# Antibody Fv variants against basic blue protein

The target was basic blue protein from Malvaceae.

Target sequence: MRRRAIIMVILMVLQFGAIHSKPTTYMVGDEDGWDSGLDMEGWTKGKTFHAGDFLVFTYDGQQFDVAVVNQTGHDSCSLNEGAKVFHSGNDKIQLAFGANYFIDTVADLCAAGMKMAINATAPPPSV

Starting Fv, numbered sequentially along each chain: VH: QVQLVQSGAEVKKPGASVKVSCKAFGYTFTISVIHWVRQAPGQGLEWVGWIMPKSGKINYAQKFQGRVTMTRDTSISTAYMELSRLRSDDTAVYYCARRWFGIHQLDIWGQGTMVTVSS VL: DIQMTQSPSSVSASVGDRVTIACRASESIGSRLNWYQQRPGKAPQLLIYAASNLESGVPSRFSGSGSGTDFTLTINSLQPEDFATYYCQQAYGLSWTFGGGTKLEIK

Co-folded model of the target and the binder:
């Protein structure tokens, strides 16, 4: 009984490790980067995002920023309580399961489309 | 090698329109924003607006709303600014300048186009 | 619109002098301020971006400082080629504004 349970746990651990694909890293805006002149919503279309994937934001950190916000913050272009702000110019941010929201903190840049809403689903099994 | 080359000087009468061209060389035109800035004789720089060549999206200074139209032709890497219902106080050198995506400064400027509005 | 106030409107100086030019924004713009140099009859050229960063090829005698609403451009040991007009420009958001300019003349 204990040998079968240990074997089952080892098999489940091995099977779990084998069913997870490696995270995908996306360059936000591709070669264009994070900019007020881009259609950020359009960049997300046709992509499938999974929890644990990474987004890389490339920009001049003295002139733009990236804030991780909630839905209210995204919709109103404002910083909610607990929002995290990045300004390094090269930020690698991991996607959480479910809804992820990103804005530039300057209200008119955000309102003009420097914002994204990304739904990340469970990682697919590897095969 | 990277440069913006503008169309030649223009003389116009009040009430006419003018269209200035700005051709980009030595870089990917669609990975930038083209700004237009004017300078009346002996005066400072005045921001007119911008166009994003990739999308055609525009933003105009409030002063020029309803009189300025910015367009582009990506097949020839050229931006255009048209100013209508010209007045004598529109007499200025009109510059195009670019910003690159990811930055907020004008790093390359055209040579300028003198527009003279006189009766 | 964010208004930019430059002072002085003109300054007379000699080669070798140190000159400081001020720029004030009507509201906080962080570090989103650029400086341009315009020689007579020429297009403007980028000098400093994001308040304090020298554009490539700009001599180290130029420096910029400030944040928020108050900014300065400093030229140490003026050279003959530095006699020009200098403009600050706010780059906050989508709609930009220039300062009125500072003309630097030979004394």
């Amino acid at each position: 009984m204990r040998r079968r349970a240990i074997i089952m746990v080892i098999l489940m651990v091995l099977q779990f490790g084998a069913i997870h694909s490696k995270p995908t890293t996306y360059m936000v805006g591709d070669e264009d980067g994070w900019d007020s002149g881009l259609d950020m919503e359009g960049w997300t279309k046709g992509k499938t995002f999974h929890a644990g994937d990474f987004l890389v934001f490339t920009y001049d950190g003295q002139q733009f920023d990236v804030a991780v916000v909630n839905q209210t913050g995204h919709d109103s272009c404002s910083l909610n309580e607990g929002a995290k702000v990045f300004h390094s110019g090269n930020d690698k941010i991991q996607l959480a399961f479910g809804a992820n929201y990103f804005i530039d903190t300057v209200a008119d840049l955000c309102a003009a489309g420097m914002k994204m809403a990304i739904n990340a689903t469970a990682p697919p099994p590897s095969v | 090698q990277v440069q913006l080359v503008q169309s030649g000087a223009e003389v116009k009468k009040p009430g006419a329109s003018v269209k200035v061209s700005c051709k980009a060389f030595g870089y990917t035109f669609t990975i930038s924003v083209i700004h237009w800035v004017r300078q009346a004789p002996g005066q400072g720089l005045e921001w007119v607006g911008w166009i994003m060549p990739k999308s055609g999206k525009i933003n105009y200074a409030q002063k020029f709303q309803g009189r300025v139209t910015m367009t582009r032709d990506t097949s020839i890497s050229t931006a255009y600014m048209e100013l209508s219902r010209l007045r004598s106080d529109d007499t200025a050198v009109y510059y195009c300048a670019r910003r690159w995506f990811g930055i907020h400064q004008l790093d390359i400027w055209g040579q300028g186009t003198m527009v003279t509005v006189s009766s | 619109d964010i208004q930019m106030t430059q002072s002085p409107s003109s300054v007379s100086a000699s080669v070798g002098d140190r000159v400081t030019i001020a720029c004030r924004a009507s509201e906080s713009i962080g570090s989103r301020l650029n400086w341009y140099q315009q020689r007579p009859g020429k297009a403007p050229q980028l000098l400093i971006y994001a308040a304090s960063n020298l554009e490539s090829g700009v001599p180290s005698r130029f420096s910029g400082s400030g944040s928020g609403t108050d900014f300065t451009l400093t030229i140490n040991s003026l050279q003959p080629e530095d006699f020009a007009t200098y403009y600050c420009q706010q780059a906050y958001g989508l709609s930009w504004t220039f300062g009125g300019g500072t003309k630097l003349e030979i004394k």

All structures and binding outcomes described here were computational predictions, not measurements.

## Trial 1. Heavy-chain Ile31

The first mutation put lysine in place of heavy-chain Ile31, in CDR-H1. The starting Fv could not be placed reliably on the target, so the isoleucine's contacts were unknown. Computed binding went up greatly, and the variant became the parent sequence. Lys31 formed salt bridges with target Glu31 and Asp32 and rested against the latter. A positive charge facing this acidic loop probably helped to anchor the antibody.

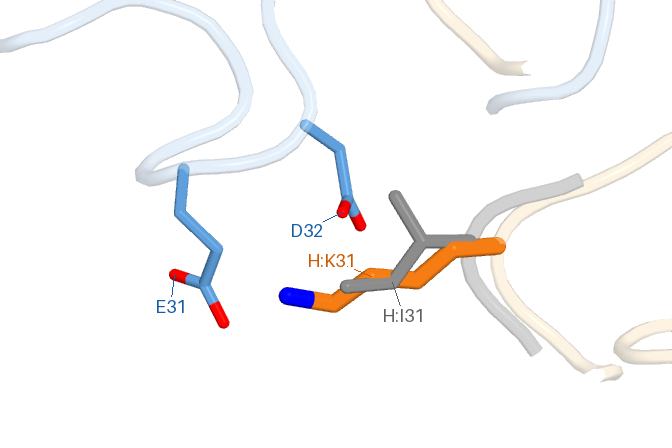
Lysine (orange) in place of heavy-chain Ile31 (gray), with target Glu31 and Asp32 (blue). The close-ups each come from a single predicted structure, whose polar contacts are dashed; the description keeps to bonds found in a majority of the models.

## Trial 2. Heavy-chain Trp100

Arginine was tested in place of heavy-chain Trp100, a CDR-H3 residue without persistent target contacts. The variant ranked better than the parent sequence and replaced it. Arg100 also made no lasting contact, and neighbouring heavy-chain Arg99 lost a hydrogen bond to target Ser36. The contacts did not explain the gain, although extra positive charge may have suited the acidic site.

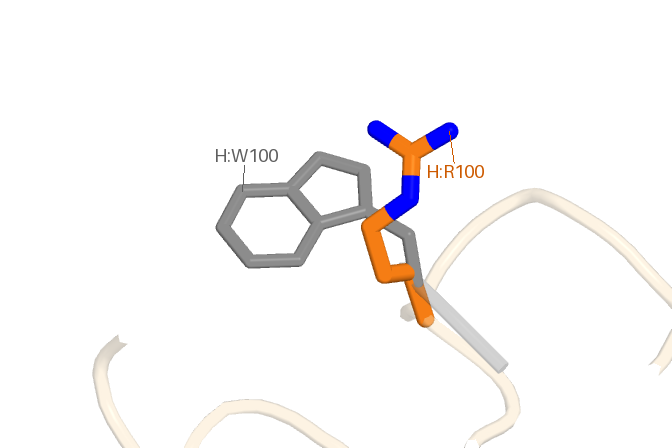
Arginine in place of heavy-chain Trp100, with no target residue near enough to draw.

## Trial 3. Heavy-chain Arg99

This trial put lysine in place of heavy-chain Arg99, which formed a salt bridge from CDR-H3 to target Asp35. The result was a large predicted loss, and arginine was retained. Lys99 still paired with Asp35, but the hydrogen bond between light-chain Asn34 and target Gln63 disappeared. Charge alone was apparently insufficient, and arginine's broad, flat guanidinium group may have held the surrounding interface in better register.

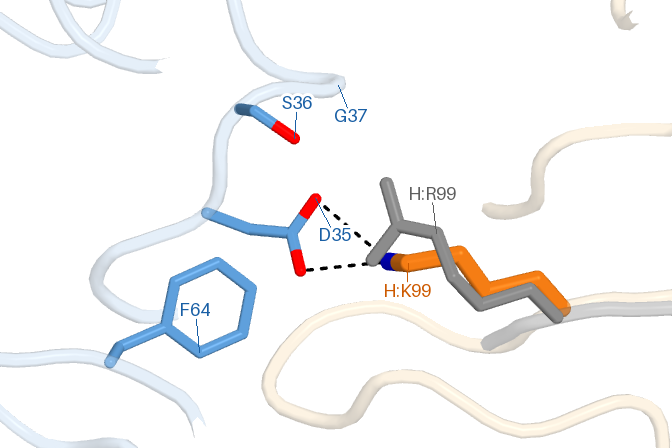
Lysine in place of heavy-chain Arg99, with target Asp35, Ser36, Gly37 and Phe64.

## Trial 4. Heavy-chain Met52

Tyrosine was introduced in place of heavy-chain Met52, a CDR-H2 residue lying against target Gly37. The variant was predicted to bind worse and was set aside. Tyr52 reached target Gly37 and Leu38, and heavy-chain Lys57 gained a hydrogen bond to the backbone of target Ser36. However, heavy-chain Lys31 and Phe101 lost packing against target Asp32 and Gly37, respectively, and light-chain Asn34 lost its bond to target Gln63. Accommodating the bulky ring may have disturbed these contacts.

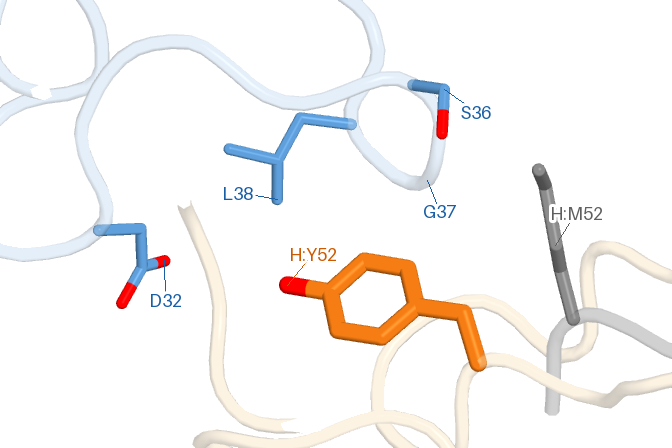
Tyrosine in place of heavy-chain Met52, with target Asp32, Ser36, Gly37 and Leu38.

## Trial 5. Heavy-chain Met52

Asparagine in place of heavy-chain Met52 altered the same contact with target Gly37. This mutation was predicted to be advantageous and joined the parent sequence. Asn52 hydrogen-bonded to the Gly37 backbone, and heavy-chain Lys57 to that of target Ser36. Heavy-chain Trp50 took over from Phe101 against Gly37, heavy-chain Lys31 shifted its packing from target Asp32 to Glu31, and the heavy-chain His104 backbone lost a bond to target Gln63. Glycine leaves its backbone accessible, which probably suited a short amide better than methionine or tyrosine.

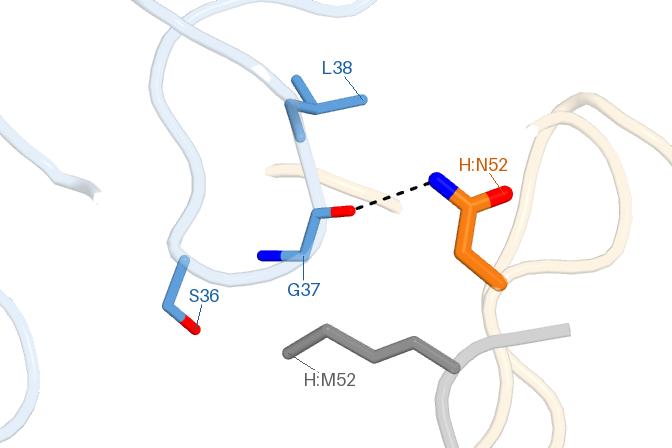
Asparagine in place of heavy-chain Met52, with target Ser36, Gly37 and Leu38.

## Trial 6. Heavy-chain Gly102

Methionine was tested in place of heavy-chain Gly102 in CDR-H3, whose backbone hydrogen-bonded to target Asp35 and to the backbone of target Asp60. Computed binding was essentially unchanged, and glycine stayed. Met102 preserved both bonds and added packing against target Asp32, Gly33, Thr58 and Tyr59, while heavy-chain His104 regained its backbone bond to target Gln63. The position seemed to contribute mainly through its backbone, since the extra contact brought no evident benefit.

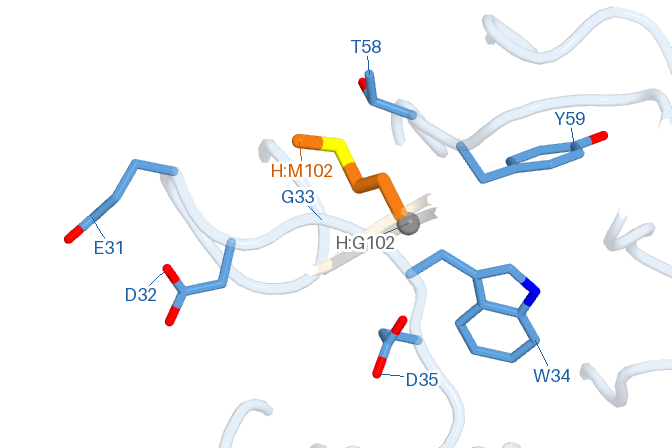
Methionine in place of heavy-chain Gly102, with target Glu31 through Asp35, Thr58 and Tyr59.

## Trial 7. Light-chain Leu94

The mutation was glutamine in place of light-chain Leu94, in CDR-L3. The leucine nestled against target Asp108, Leu109 and Ala112, and its backbone hydrogen-bonded to Asp108. The variant ranked far worse and was dropped. Gln94 touched target Ala107 instead, and the antibody shifted. Heavy-chain Trp50 left target Gly37 for Ala111 and Ala112, heavy-chain Asn52 bonded to the Ala112 backbone, and heavy-chain Lys31 lost its salt bridge to target Glu31. Leucine's nonpolar fit against the helix had probably helped to fix the orientation.

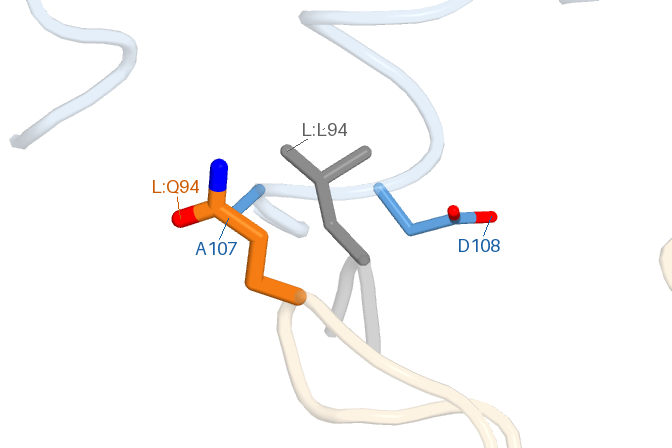
Glutamine in place of light-chain Leu94, with target Ala107 and Asp108 and the parent structure superimposed on the new pose.

## Trial 8. Heavy-chain Lys31

Arginine was introduced in place of heavy-chain Lys31, which lay against target Glu31 and formed salt bridges with it and Asp32. The mutation was predicted to be tolerated without benefit, so lysine remained. Arg31 kept the packing and the Asp32 salt bridge, but exchanged the Glu31 salt bridge for a hydrogen bond to that residue's backbone. Either long, basic side chain appeared to satisfy this acidic pair.

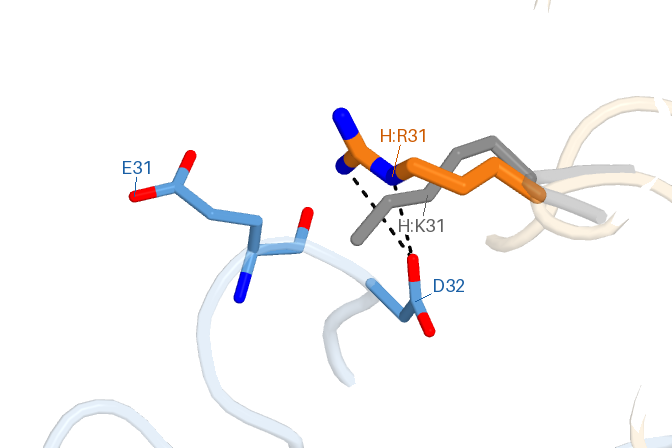
Arginine in place of heavy-chain Lys31, with target Glu31 and Asp32.

## Trial 9. Light-chain Tyr92

This trial put valine in place of light-chain Tyr92, a CDR-L3 residue resting on target Val106. Computed binding went down sharply, and the parent sequence was kept. Val92 only grazed target Val106 and Ala107, and light-chain Asn53 lost its hydrogen bond to target Gln62. Although hydrophobic, valine was probably too short to cover the surface that the aromatic ring had reached.

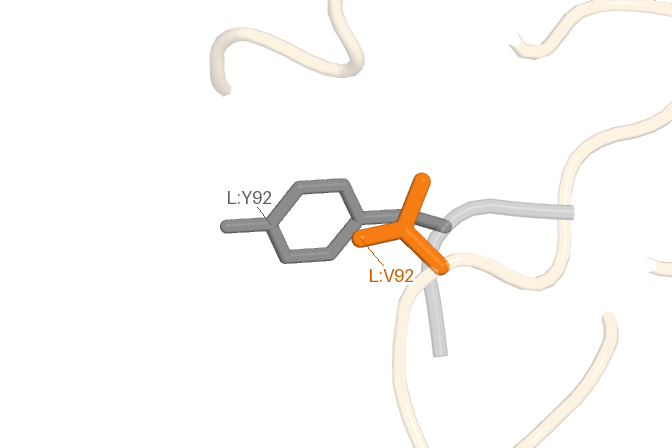
Valine in place of light-chain Tyr92, with the parent structure superimposed on the new pose and no target residue near enough to draw.

## Trial 10. Heavy-chain Arg99

Tyrosine was tested in place of heavy-chain Arg99, the salt-bridge partner of target Asp35. The variant was predicted to bind much worse and was not carried forward. Tyr99 lay against Asp35 and hydrogen-bonded to it. Heavy-chain Phe101 gained contact with target Gly37, while heavy-chain Lys31 lost its salt bridge to target Asp32. Together with the lysine result, this suggested that both the charge and the shape of arginine mattered.

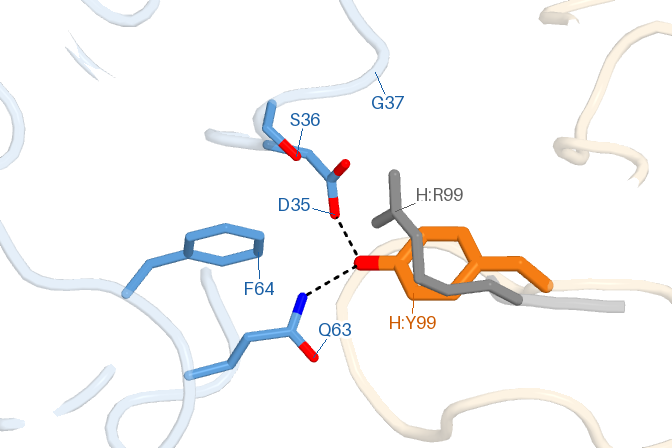
Tyrosine in place of heavy-chain Arg99, with target Asp35, Ser36, Gly37, Gln63 and Phe64.

## Trial 11. Heavy-chain Trp50

Serine was introduced in place of heavy-chain Trp50, a CDR-H2 residue whose ring met target Gly37. A large predicted loss followed, and tryptophan stayed. Ser50 had no consistent target contact. Heavy-chain Lys57 lost its bonds to the backbone of target Ser36 and Leu38, and heavy-chain Lys31 its packing against target Glu31, although the heavy-chain His104 backbone bonded to target Gln63. The large indole may have both covered the target loop and supported Lys57 beside it.

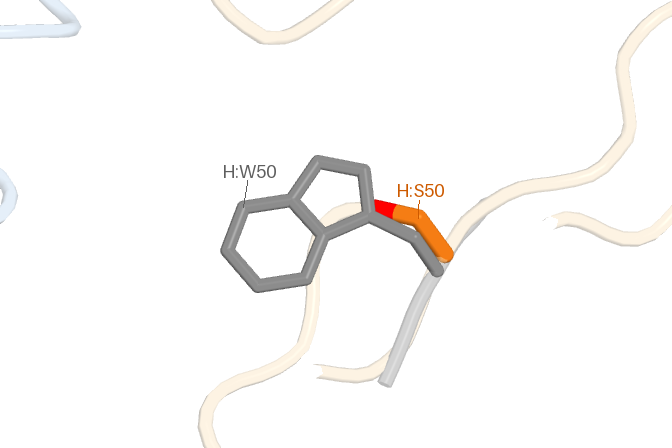
Serine in place of heavy-chain Trp50, with the parent structure superimposed on the new pose and no target residue near enough to draw.

## Trial 12. Heavy-chain Phe101

The mutation was tryptophan in place of heavy-chain Phe101, a CDR-H3 residue seated against target Asp32, Asp35 and Leu38. The variant ranked worse and was discarded. Trp101 kept those contacts and extended to target Gly37, which heavy-chain Trp50 no longer covered. Heavy-chain Lys57 lost its bond to target Ser36, and heavy-chain Lys31 its packing against target Glu31. The larger ring possibly competed with its neighbours for space on the loop.

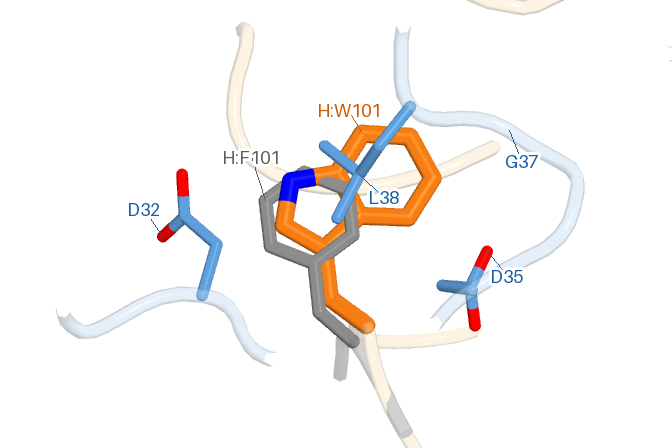
Tryptophan in place of heavy-chain Phe101, with target Asp32, Asp35, Gly37 and Leu38.

## Trial 13. Heavy-chain Trp50

Threonine was tested in place of heavy-chain Trp50, which lay over target Gly37. The mutation was predicted to be damaging and was not adopted. Like serine, Thr50 made no sustained contact, and the same interactions of heavy-chain Lys57 and Lys31 disappeared. Heavy-chain Phe101 did reach Gly37, perhaps softening the loss. Neither small hydroxyl side chain seemed able to replace the broad surface of tryptophan.

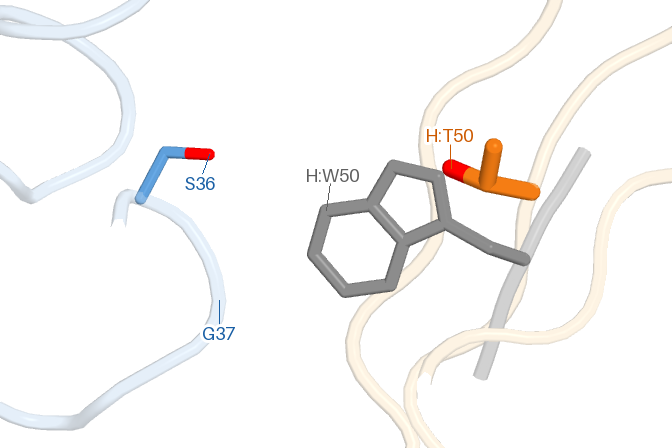
Threonine in place of heavy-chain Trp50, with target Ser36 and Gly37.

## Trial 14. Light-chain Ser31

This trial put arginine in place of light-chain Ser31, a CDR-L1 residue in marginal contact with target Gln62. The variant ranked about level with the parent sequence, which was retained. Arg31 formed a hydrogen bond to Gln62. The cost of ordering a long, flexible side chain and removing water from it may have offset that bond.

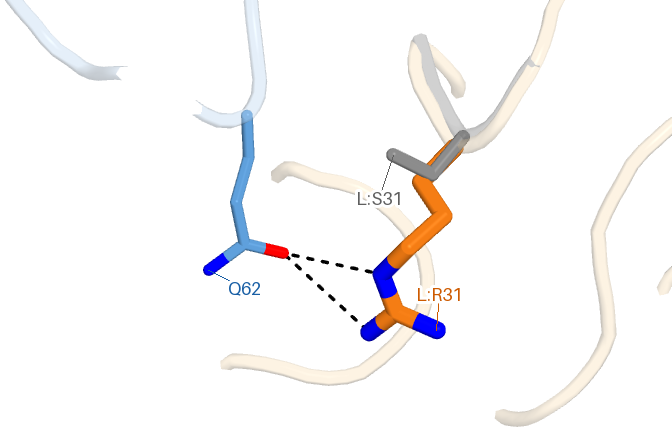
Arginine in place of light-chain Ser31, with target Gln62.

## Trial 15. Heavy-chain Gln105

Asparagine was introduced in place of heavy-chain Gln105, which hydrogen-bonded from CDR-H3 to target Gln63. There was no clear predicted gain or loss, and glutamine was kept. The shorter Asn105 scarcely reached Gln63, but the backbone of heavy-chain His104 bonded to it instead. One hydrogen bond may have compensated for the other.

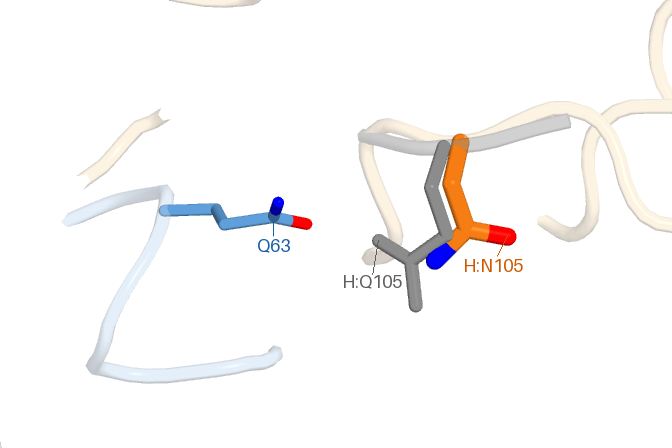
Asparagine in place of heavy-chain Gln105, with target Gln63.

## Trial 16. Light-chain Tyr49

Histidine was tested in place of light-chain Tyr49, a framework residue that brushed target Asp60 and Gln63. Computed binding held roughly steady, leaving the parent sequence unchanged. His49 made similarly faint contact with both residues. A smaller aromatic ring appeared sufficient, which suggested that the tyrosine hydroxyl was dispensable.

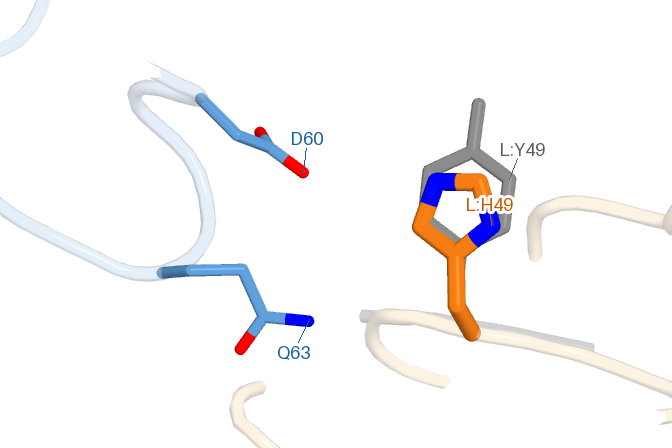
Histidine in place of light-chain Tyr49, with target Asp60 and Gln63.

## Trial 17. Light-chain Tyr49

Asparagine was introduced in place of light-chain Tyr49, which lightly touched target Asp60 and Gln63. The variant was predicted to bind far worse, and tyrosine remained. Asn49 still skimmed both residues, so the contacts did not account for the loss. Because histidine was tolerated, an aromatic ring here may have supported the antibody's own binding loops.

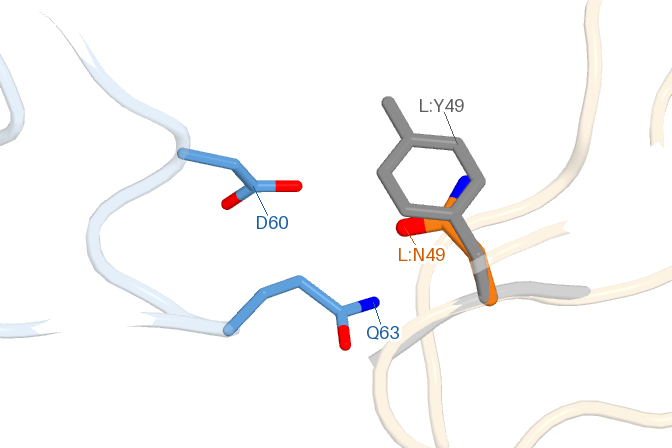
Asparagine in place of light-chain Tyr49, with target Asp60 and Gln63.

## Final sequence and predicted preferences

The best design overall was the variant from trial 5, with lysine in place of Ile31, asparagine in place of Met52 and arginine in place of Trp100, all in the heavy chain. It ranked far better than the starting Fv, and its interface was predicted with confidence.

Final Fv: VH: QVQLVQSGAEVKKPGASVKVSCKAFGYTFTKSVIHWVRQAPGQGLEWVGWINPKSGKINYAQKFQGRVTMTRDTSISTAYMELSRLRSDDTAVYYCARRRFGIHQLDIWGQGTMVTVSS VL: DIQMTQSPSSVSASVGDRVTIACRASESIGSRLNWYQQRPGKAPQLLIYAASNLESGVPSRFSGSGSGTDFTLTINSLQPEDFATYYCQQAYGLSWTFGGGTKLEIK

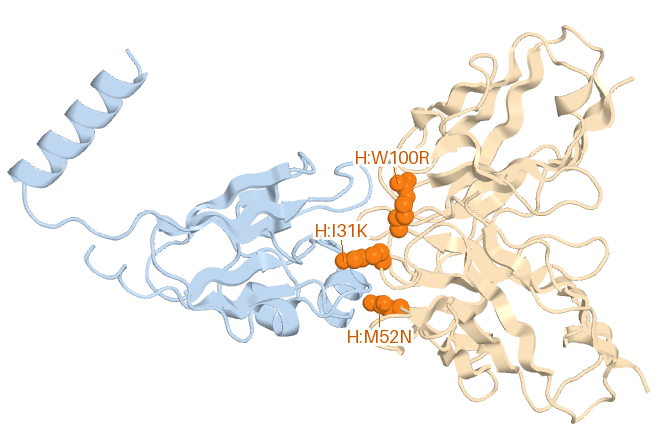
The final complex, with the target in pale blue, the Fv in pale orange and side chains differing from the start as orange spheres.

The predictions favored positive charge opposite the target's acidic loop: lysine or arginine at heavy-chain position 31 for target Glu31 and Asp32, and arginine at heavy-chain position 99 for target Asp35. Arginine also outranked tryptophan at heavy-chain position 100, without steady contact. Around target Gly37 and Leu38, the preferred heavy-chain combination was a large ring at Trp50, a short amide at Asn52 and a moderate ring at Phe101, with Lys57 bonding to the target backbone.

On the light chain, the predictions favored nonpolar Leu94 against the target helix, aromatic Tyr92 against target Val106, and tyrosine or histidine at position 49. Untested light-chain Arg32, Asn34 and Asn53 supplied polar partners for target Asp65, Gln63 and Gln62.

Added contacts at heavy-chain position 102 or light-chain position 31 brought no predicted advantage. The predictions argued against lysine or tyrosine at heavy-chain position 99, greater bulk at heavy-chain positions 52 and 101, a polar amide at light-chain position 94, and small nonaromatic residues at heavy-chain position 50 or light-chain positions 49 and 92.